# A nanobody against the helical face of YciE

A phenylalanine sits beside an aspartate on one helix of YciE, a ferritin-like metal-binding protein from Rhodospira, offering a binder a greasy ring and a charged group side by side. Every structure and outcome described here was computed, not measured.

Target sequence: MAHALEQSSAPVADYGYLEALTRQHRQVDEIRALFKEHTDQTAALIRNTSTDFRTVAQSCLERCNAGETVESDVLDALVDGITTWESTLSQDQDELARALDIAEQAAREENPAVLPVLAEAGRELAGINTENAEICRDARWTLMAVRARCQPGAPVGPIQGQPMDLDAYERSLG

Starting nanobody: QVQLQESGGGLVQAGGSLRLSCAASGSILSFIQRGWYRQAPGKQREFVAISLTMPGLTAGSVKGRFTISRDNAKNTVYLQMNSLEPEDTAVYYCNVRLRDFNYWGQGTQVTVSA

The predicted pose of the binder on its target:
């Protein structure tokens, strides 16, 4: 129990690099590249998770449109997961704002040339959060449509797996 | 052909822990759904967990006790089960869904004794 709660409350990113790199005696273009490297890692993590919610929600809708049963506890877990993820992103935004404030003070004191680069990084990170809030909203909307249009599902017994055709699967990713 | 192989089940006393593994012979990154279900004798199959990038999702009845994770390099999905209760006794099935393909493993028995 404690392990799952601690894991779900972990921050998305450690923004300490913003202050640390600001205090280094480096060329501004080098600091910009290092900020970009960290920002890209954070963006990928956030975007991939939000996209997972949208992809699974869309799969539920496609199953529903095809007349398949969509289990109510799956829908409940997905909605709860989106709500938890939105809370996590909100906490990340708060941590980002605080980390930017600290880094800006350090820049004003020790390395003012970094201020425009730091502002650029902050805008990029905030834009990622905005984009992913929209993805979460779309996913939630999709799940609400599934819930409204599908009847409660009947249980499905164990099913013999179909062999996966790797060549067909890879073509479908095209 | 991609096959699913569950492992890690067994007998454990209440309060104990088990870690289930589901190894796939192909990449799990492209699966729309990858997760765990379970079925106890005389009961309907029920959802346990779905693996996402972060965090994994679990059914309400196991929330806080079970954690799903994955290792993309090993094409393996894990279910960490803590604070096990006798009511968790079931055959646990790995499941992946990819478009129209729906695969299940053969199942691994988990038995929790009082």
């Amino acid at each position: 129990m404690a392990h799952a709660l601690e894991q779900s409350s972990a921050p998305v990113a450690d923004y300490g690099y913003l202050e640390a790199l600001t205090r280094q005696h480096r060329q501004v273009d080098e600091i910009r590249a290092l900020f970009k490297e960290h920002t890209d890692q954070t963006a990928a993590l956030i975007r991939n998770t939000s996209t997972d919610f949208r992809t699974v929600a869309q799969s539920c809708l496609e199953r529903c449109n095809a007349g398949e049963t969509v289990e109510s506890d799956v829908l409940d877990a997905l909605v709860d997961g989106i709500t938890t993820w939105e809370s996590t992103l909100s906490q990340d935004q708060d941590e980002l704002a605080r980390a930017l404030d600290i880094a800006e003070q350090a820049a004003r004191e020790e390395n003012p040339a970094v201020l425009p680069v730091l502002a650029e990084a902050g805008r990029e990170l905030a834009g990622i959060n905005t984009e992913n809030a929209e993805i979460c909203r779309d996913a939630r909307w999709t799940l609400m449509a599934v819930r409204a249009r599908c009847q409660p599902g009947a249980p499905v017994g164990p099913i013999q797996g179909q062999p996966m055709d790797l060549d067909a699967y890879e073509r479908s990713l095209g | 052909q991609v096959q699913l192989q569950e492992s890690g089940g067994g007998l454990v006393q209440a309060g104990g822990s088990l870690r289930l593994s589901c190894a796939a012979s192909g990449s799990i990154l492209s699966f729309i759904q990858r997760g765990w279900y379970r079925q106890a004798p005389g009961k309907q199959r029920e959802f346990v967990a779905i693996s996402l990038t972060m965090p994994g999702l679990t059914a309400g009845s196991v929330k806080g006790r079970f954690t799903i994770s994955r290792d993309n390099a090993k094409n393996t999905v894990y279910l960490q089960m803590n604070s096990l209760e006798p009511e968790d006794t079931a055959v646990y099935y790995c499941n992946v869904r990819l478009r129209d393909f729906n695969y299940w493993g053969q199942g691994t028995q988990v038995t929790v004794s009082a």

Numbering runs sequentially along each chain, without an antibody scheme. Substitutions were always in the binder, and each design was compared with the template, the best design up to that point.

## CDR2 and the loops around it

The first design paired L52->I in CDR2 with R99->K in CDR3, and the prediction was that engagement would be impaired. Binder L52 had rested against target F53, while R99 had no stable partner. The variant had no reliable pose, so neither substitution could be singled out.

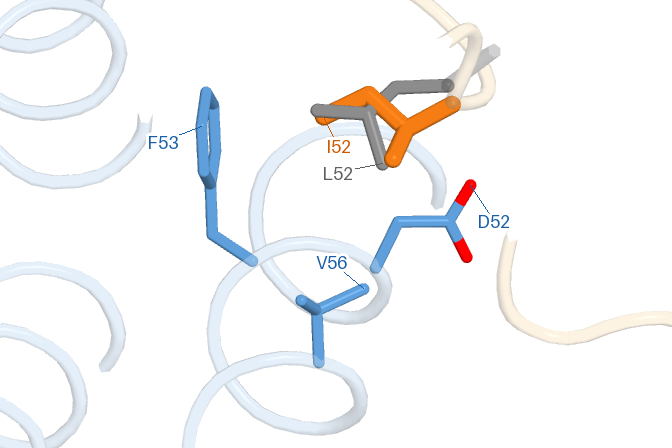
L52->I near target D52, F53 and V56, with the old side chain gray, the new one orange and target residues blue. Throughout, dashed lines are the polar contacts of just the one model drawn; a bond that most other predictions lack is treated as absent in the text.

What L57->W, L98->M and R99->Y did together was sharply reduce predicted binding. Only L57, in CDR2, had held steady contacts, with target A77 and L78. Tryptophan's bulk might have mattered, but without a dependable pose the CDR3 substitutions were equally suspect.

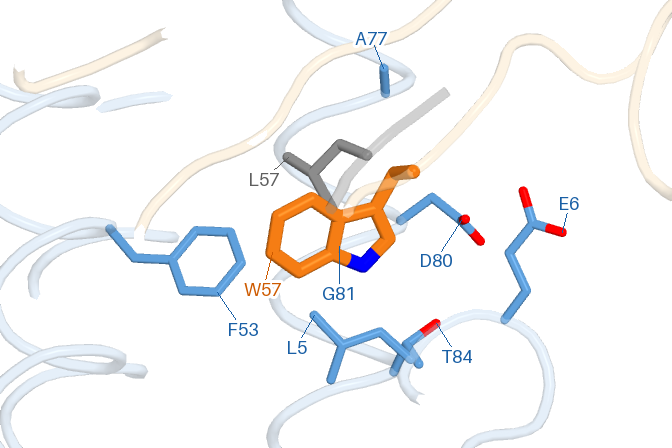
L57->W near target F53, A77, D80 and G81.

R99->L alone was computed to be unfavorable. It replaced a charged side chain with a greasy one and left the pose uncertain. Since the arginine had made no lasting contact, the interface offered no explanation.

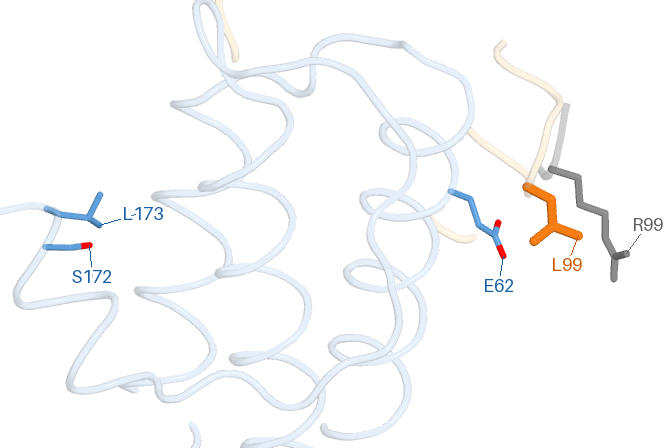
R99->L near target E62, S172 and L173.

The combination of S30->G and Q33->A in CDR1 with I50->D in CDR2 seemed to hurt modelled binding badly. Of these, only Q33 had grazed the target, at V56. No trustworthy pose emerged; a charge in place of isoleucine may have disturbed the nanobody itself.

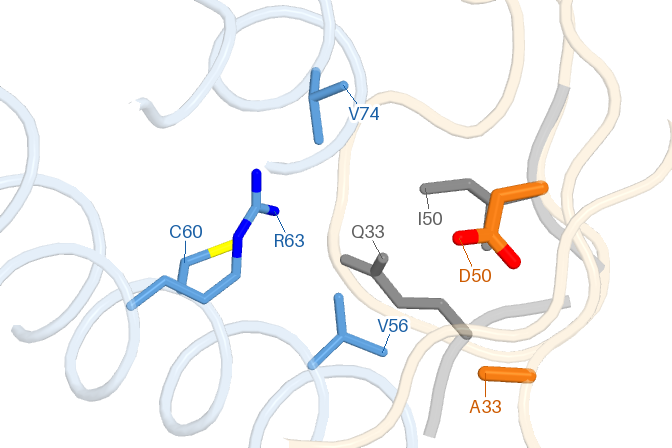
Q33->A and I50->D, laid onto the earlier pose, near target V56, R63 and V74.

Grafting P55->F and T58->V onto the template's CDR2 improved its predicted grip. The proline had made no steady contact, whereas the phenylalanine lay against target T49, F53 and W85. V58, like the threonine before it, only brushed the surface. The pose shifted, bringing binder Q33 onto target V56 and binder E46 near the like-charged target D73. A ring meeting an aromatic patch was the likeliest benefit, though it was not tested alone. Both substitutions were kept.

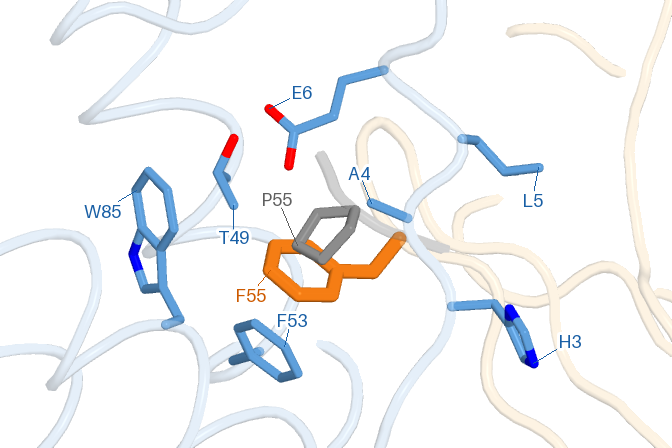
P55->F near target T49, F53 and W85.

For the variant with L29->S, M54->F and F101->G, binding probably improved in the model. In CDR2, M54 had touched target L45 and T49; F54 met N48 and T49 and made a backbone hydrogen bond to target D52. Position 29 stayed clear, and G101 gave up a contact with target M164. As the pose moved, binder I32 reached target S59, Q33 left V56, and E46 drew away from D73. The credit could not be divided, and all three entered the template.

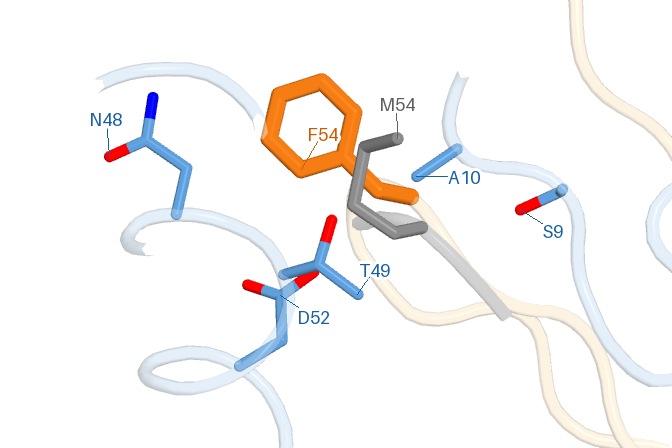
M54->F, with the old binder laid onto the new pose, near target N48, T49 and D52.

## CDR3 and the central helix

With N102->F in CDR3, engagement was expected to be severely impaired. The asparagine had no regular partner and the variant had no reliable pose, so contacts could not account for the result.

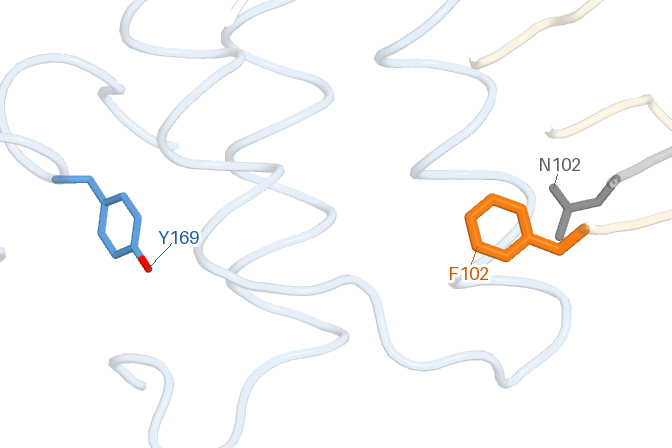
N102->F near target Y169.

L52->V basically left predicted binding as it was. Valine reached the same target D52, F53 and V56 as leucine, suggesting that a smaller aliphatic group sufficed. In the shifted pose, binder T53 traded its hydrogen bonds to target D52 for simple packing, and F54 exchanged target N48 for W85. The template retained leucine.

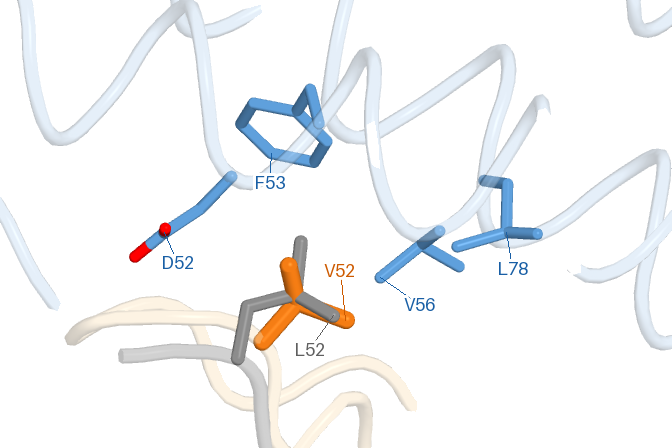
L52->V near target D52, F53, V56 and L78.

R97->E, a charge reversal in CDR3, was computed to be favorable. The arginine had formed a salt bridge with target E68 but also pressed against the positive target R63. Glutamate instead hydrogen-bonded to target S59, and the pose adjusted so that binder Q33 met target V56 and L57 met G81. Relief from repulsion plausibly outweighed the lost salt bridge. E97 was carried forward.

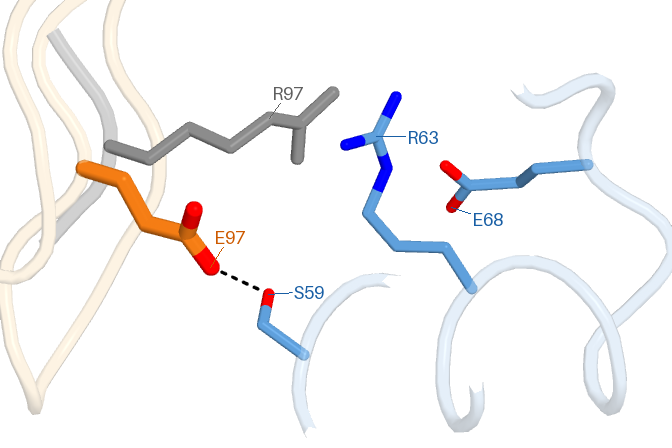
R97->E near target S59, R63 and E68.

## The CDR2 tip and the aspartate–phenylalanine pair

The joint change of F54->N, F55->Y, L57->I and V58->A seemed to hurt predicted binding. N54 kept target L45 but lost N48 and T49. Y55 hydrogen-bonded to the backbone of target W85 while losing A10 and T84, I57 added target F53, and A58 lost a faint contact. Binder Q33 also left target V56 as the pose moved. Lost packing may have cost more than the new contacts repaid.

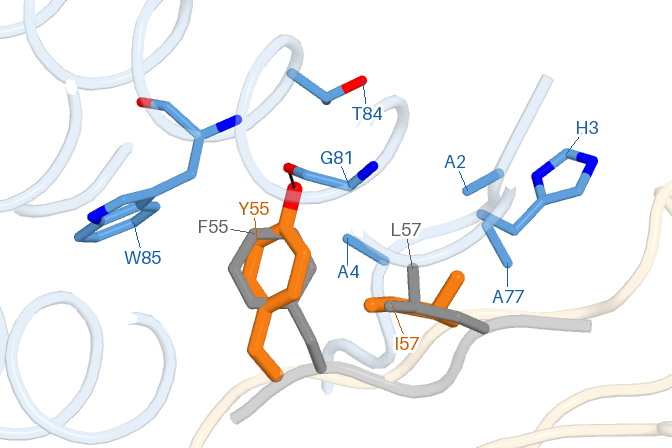
F55->Y and L57->I near target A77, G81, T84 and W85.

Adding R34->M, T53->S, F54->Y and L57->A to the template tightened its modelled grip. Position 34 stayed off the target. S53 retained threonine's backbone hydrogen bond to target D52, though not its other bond. Y54 left target L45 and T49, lying against N48 and D52 with a backbone bond to the latter, while A57 surrendered most of leucine's packing.

The binder resettled: F55 also bonded to target D52 through its backbone, and framework R70 and D71 met target H3 and A2. Binder Q33 lost target V56, and F55 lost T49 and T84. The gain may have come from this seating, in which a run of backbone groups addressed the aspartate. All four substitutions were kept.

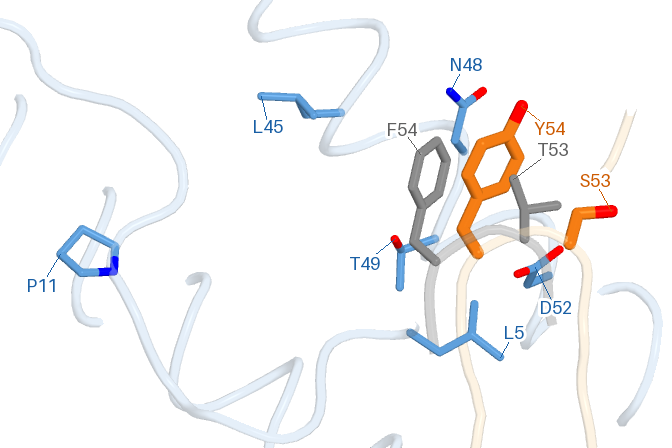
F54->Y and T53->S near target N48, T49 and D52.

For the design with S51->T, L52->F, Y54->E and A57->I, predicted binding deteriorated greatly. Binder S51 and A57 had only skimmed the target, but L52 and Y54 had both leaned on target D52. No dependable pose remained. Crowding at 52 or a negative charge beside that aspartate could each have contributed.

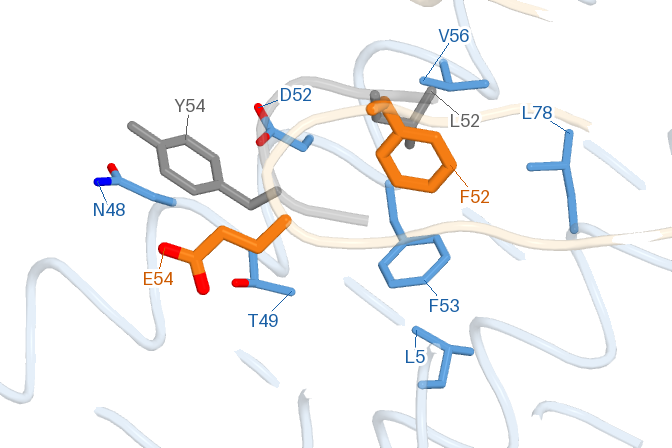
L52->F and Y54->E near target N48, D52, F53 and V56.

## The flanks and the core

With R99->K alone, engagement was predicted to be preserved. By now R99 formed a salt bridge with target E62, which lysine did not maintain in its shifted pose. That bridge was apparently dispensable, though the template kept arginine.

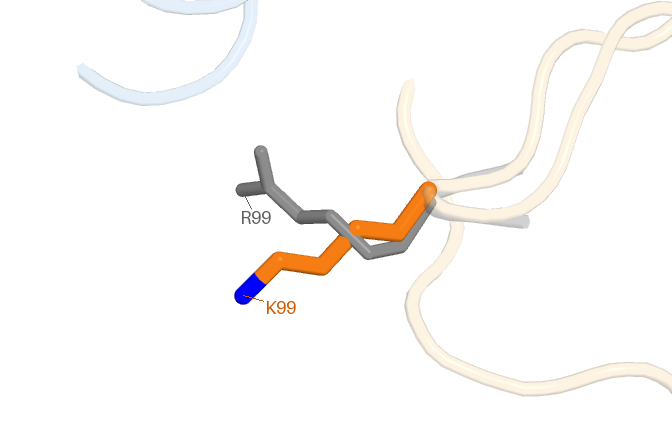
R99->K, with the old binder laid onto the new pose and no target residue close enough to draw.

What Q33->T did in CDR1 was reduce computed binding. Glutamine had no steady contact in this template; threonine grazed target V56, and binder I68 gained a backbone bond with target L5. These gains did not explain the decline.

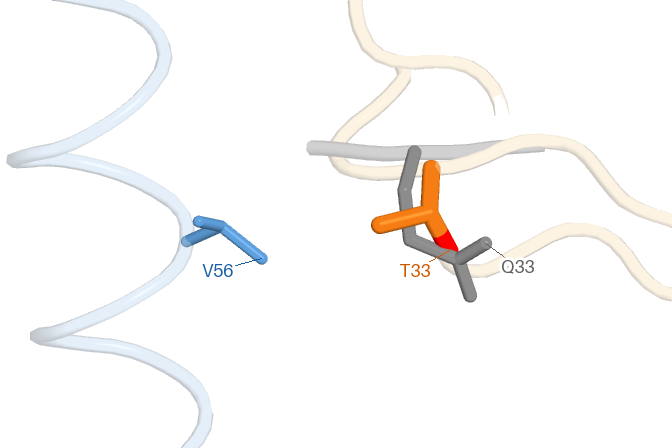
Q33->T near target V56.

A57->W with R99->F had essentially no predicted effect. Where alanine had hardly touched, tryptophan spread over target F53, A77, L78, D80, G81 and T84, hydrogen-bonding to the A77 backbone. F99, however, lost the bridge to target E62. The pose shifted, with binder Y37 and R45 taking over from F47 around target D73, and I32 leaving target S59. Gains and losses perhaps cancelled, and the template stood.

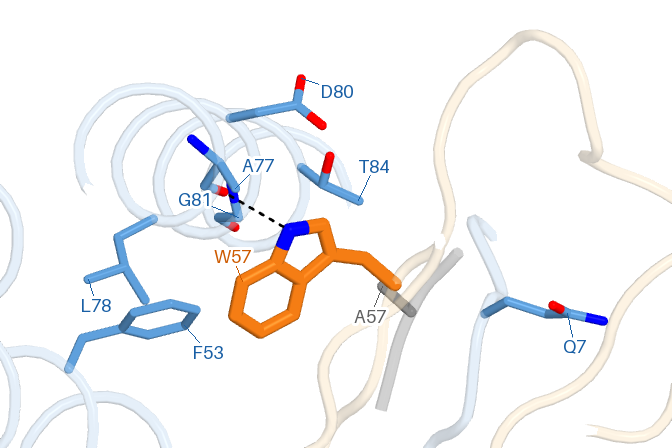
A57->W, with the old binder laid onto the new pose, near target F53, A77, L78 and G81.

The L52->H change seemed to hurt modelled binding severely. Leucine had nestled against target D52, F53 and V56, and histidine gave no reliable pose. A polar, rigid ring probably suited this largely greasy spot poorly, given that valine had been tolerated.

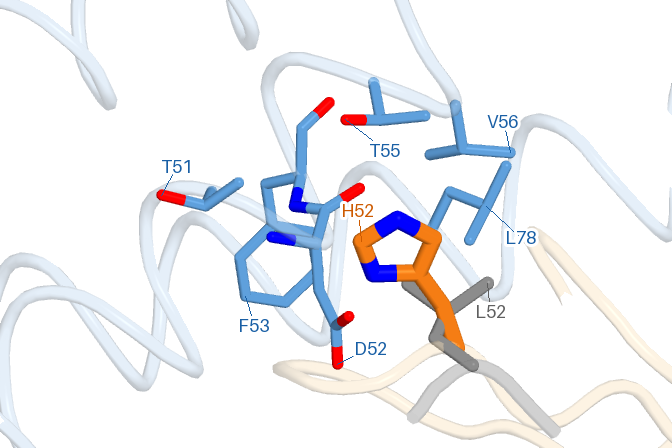
L52->H, laid onto the earlier pose, near target D52, F53 and V56.

Grafting I28->T, Q33->T and F55->Y onto the template loosened its predicted grip. Position 28 stayed clear, and T33 brushed target V56. Y55 kept its packing on target F53 and G81 but exchanged the backbone bond to D52 for bonds to the A77 and G81 backbone. Binder L52 gained target L78, while binder Y78 lost target A2. Because Q33->T had been unfavorable alone, tyrosine could not be assigned the blame.

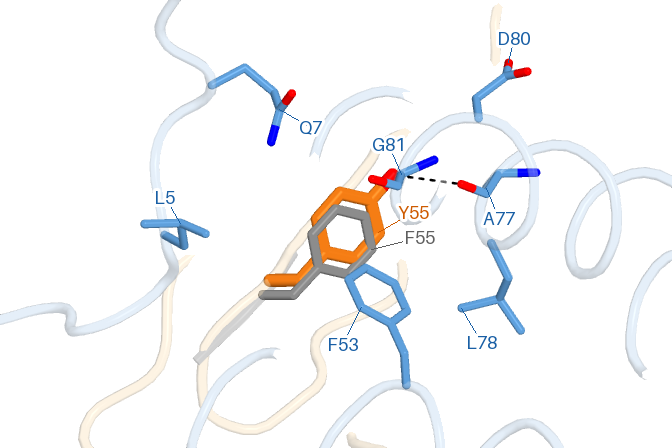
F55->Y near target F53, A77 and G81.

For the variant with I32->Y, L52->H and A57->F, binding probably deteriorated steeply, by prediction. Binder I32 had covered target T55, V56 and S59, next to L52's patch, while A57 had made little contact. The pose became uncertain. L52->H had been very damaging alone, so little could be learned about the other two rings.

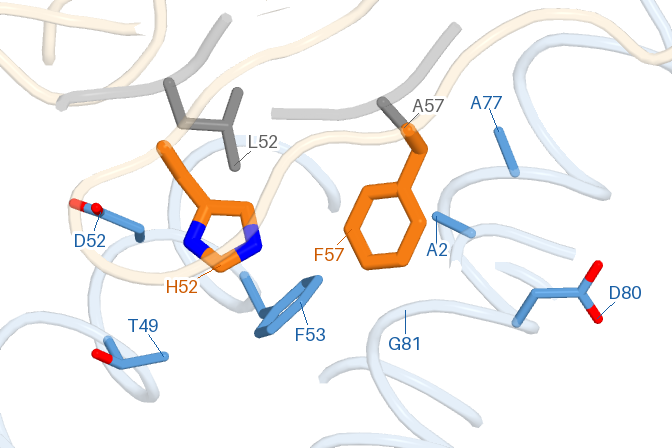
L52->H and A57->F near target D52, F53, A77 and G81.

## The whole interface

The best design was the template formed by adding R34->M, T53->S, F54->Y and L57->A. It had a confidently modelled interface and far better predicted binding than the start.

Final nanobody: QVQLQESGGGLVQAGGSLRLSCAASGSISSFIQMGWYRQAPGKQREFVAISLSYFGAVAGSVKGRFTISRDNAKNTVYLQMNSLEPEDTAVYYCNVELRDGNYWGQGTQVTVSA

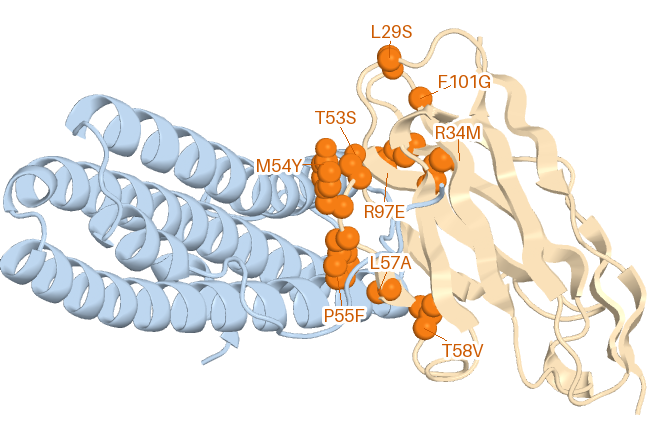
The final complex, with the target pale blue, the binder pale orange and side chains that differ from the start as orange spheres.

The predictions favored a binder centered on target D52 and F53. Binder positions 53 to 55 addressed the aspartate through their backbone, with a small hydroxyl side chain at 53, an aromatic at 54 and phenylalanine at 55 against target F53 and G81. A modest aliphatic residue, leucine or valine, suited position 52. Glutamate was preferred to arginine at 97, near target S59 and R63.

Around this core, binder I32 covered target T55, V56 and S59, and F47 covered D73, V74 and A77, though neither was varied alone. Framework R70, D71 and Y78 held the target's N-terminal loop. Position 57 accommodated small or large side chains in some settings, and the salt bridge from 99 appeared optional.

The predictions argued against histidine at 52, positive charge facing target R63, threonine at 33, phenylalanine at 102 and, in the starting design, leucine at 99. Extra contacts alone were no guarantee of better predicted binding.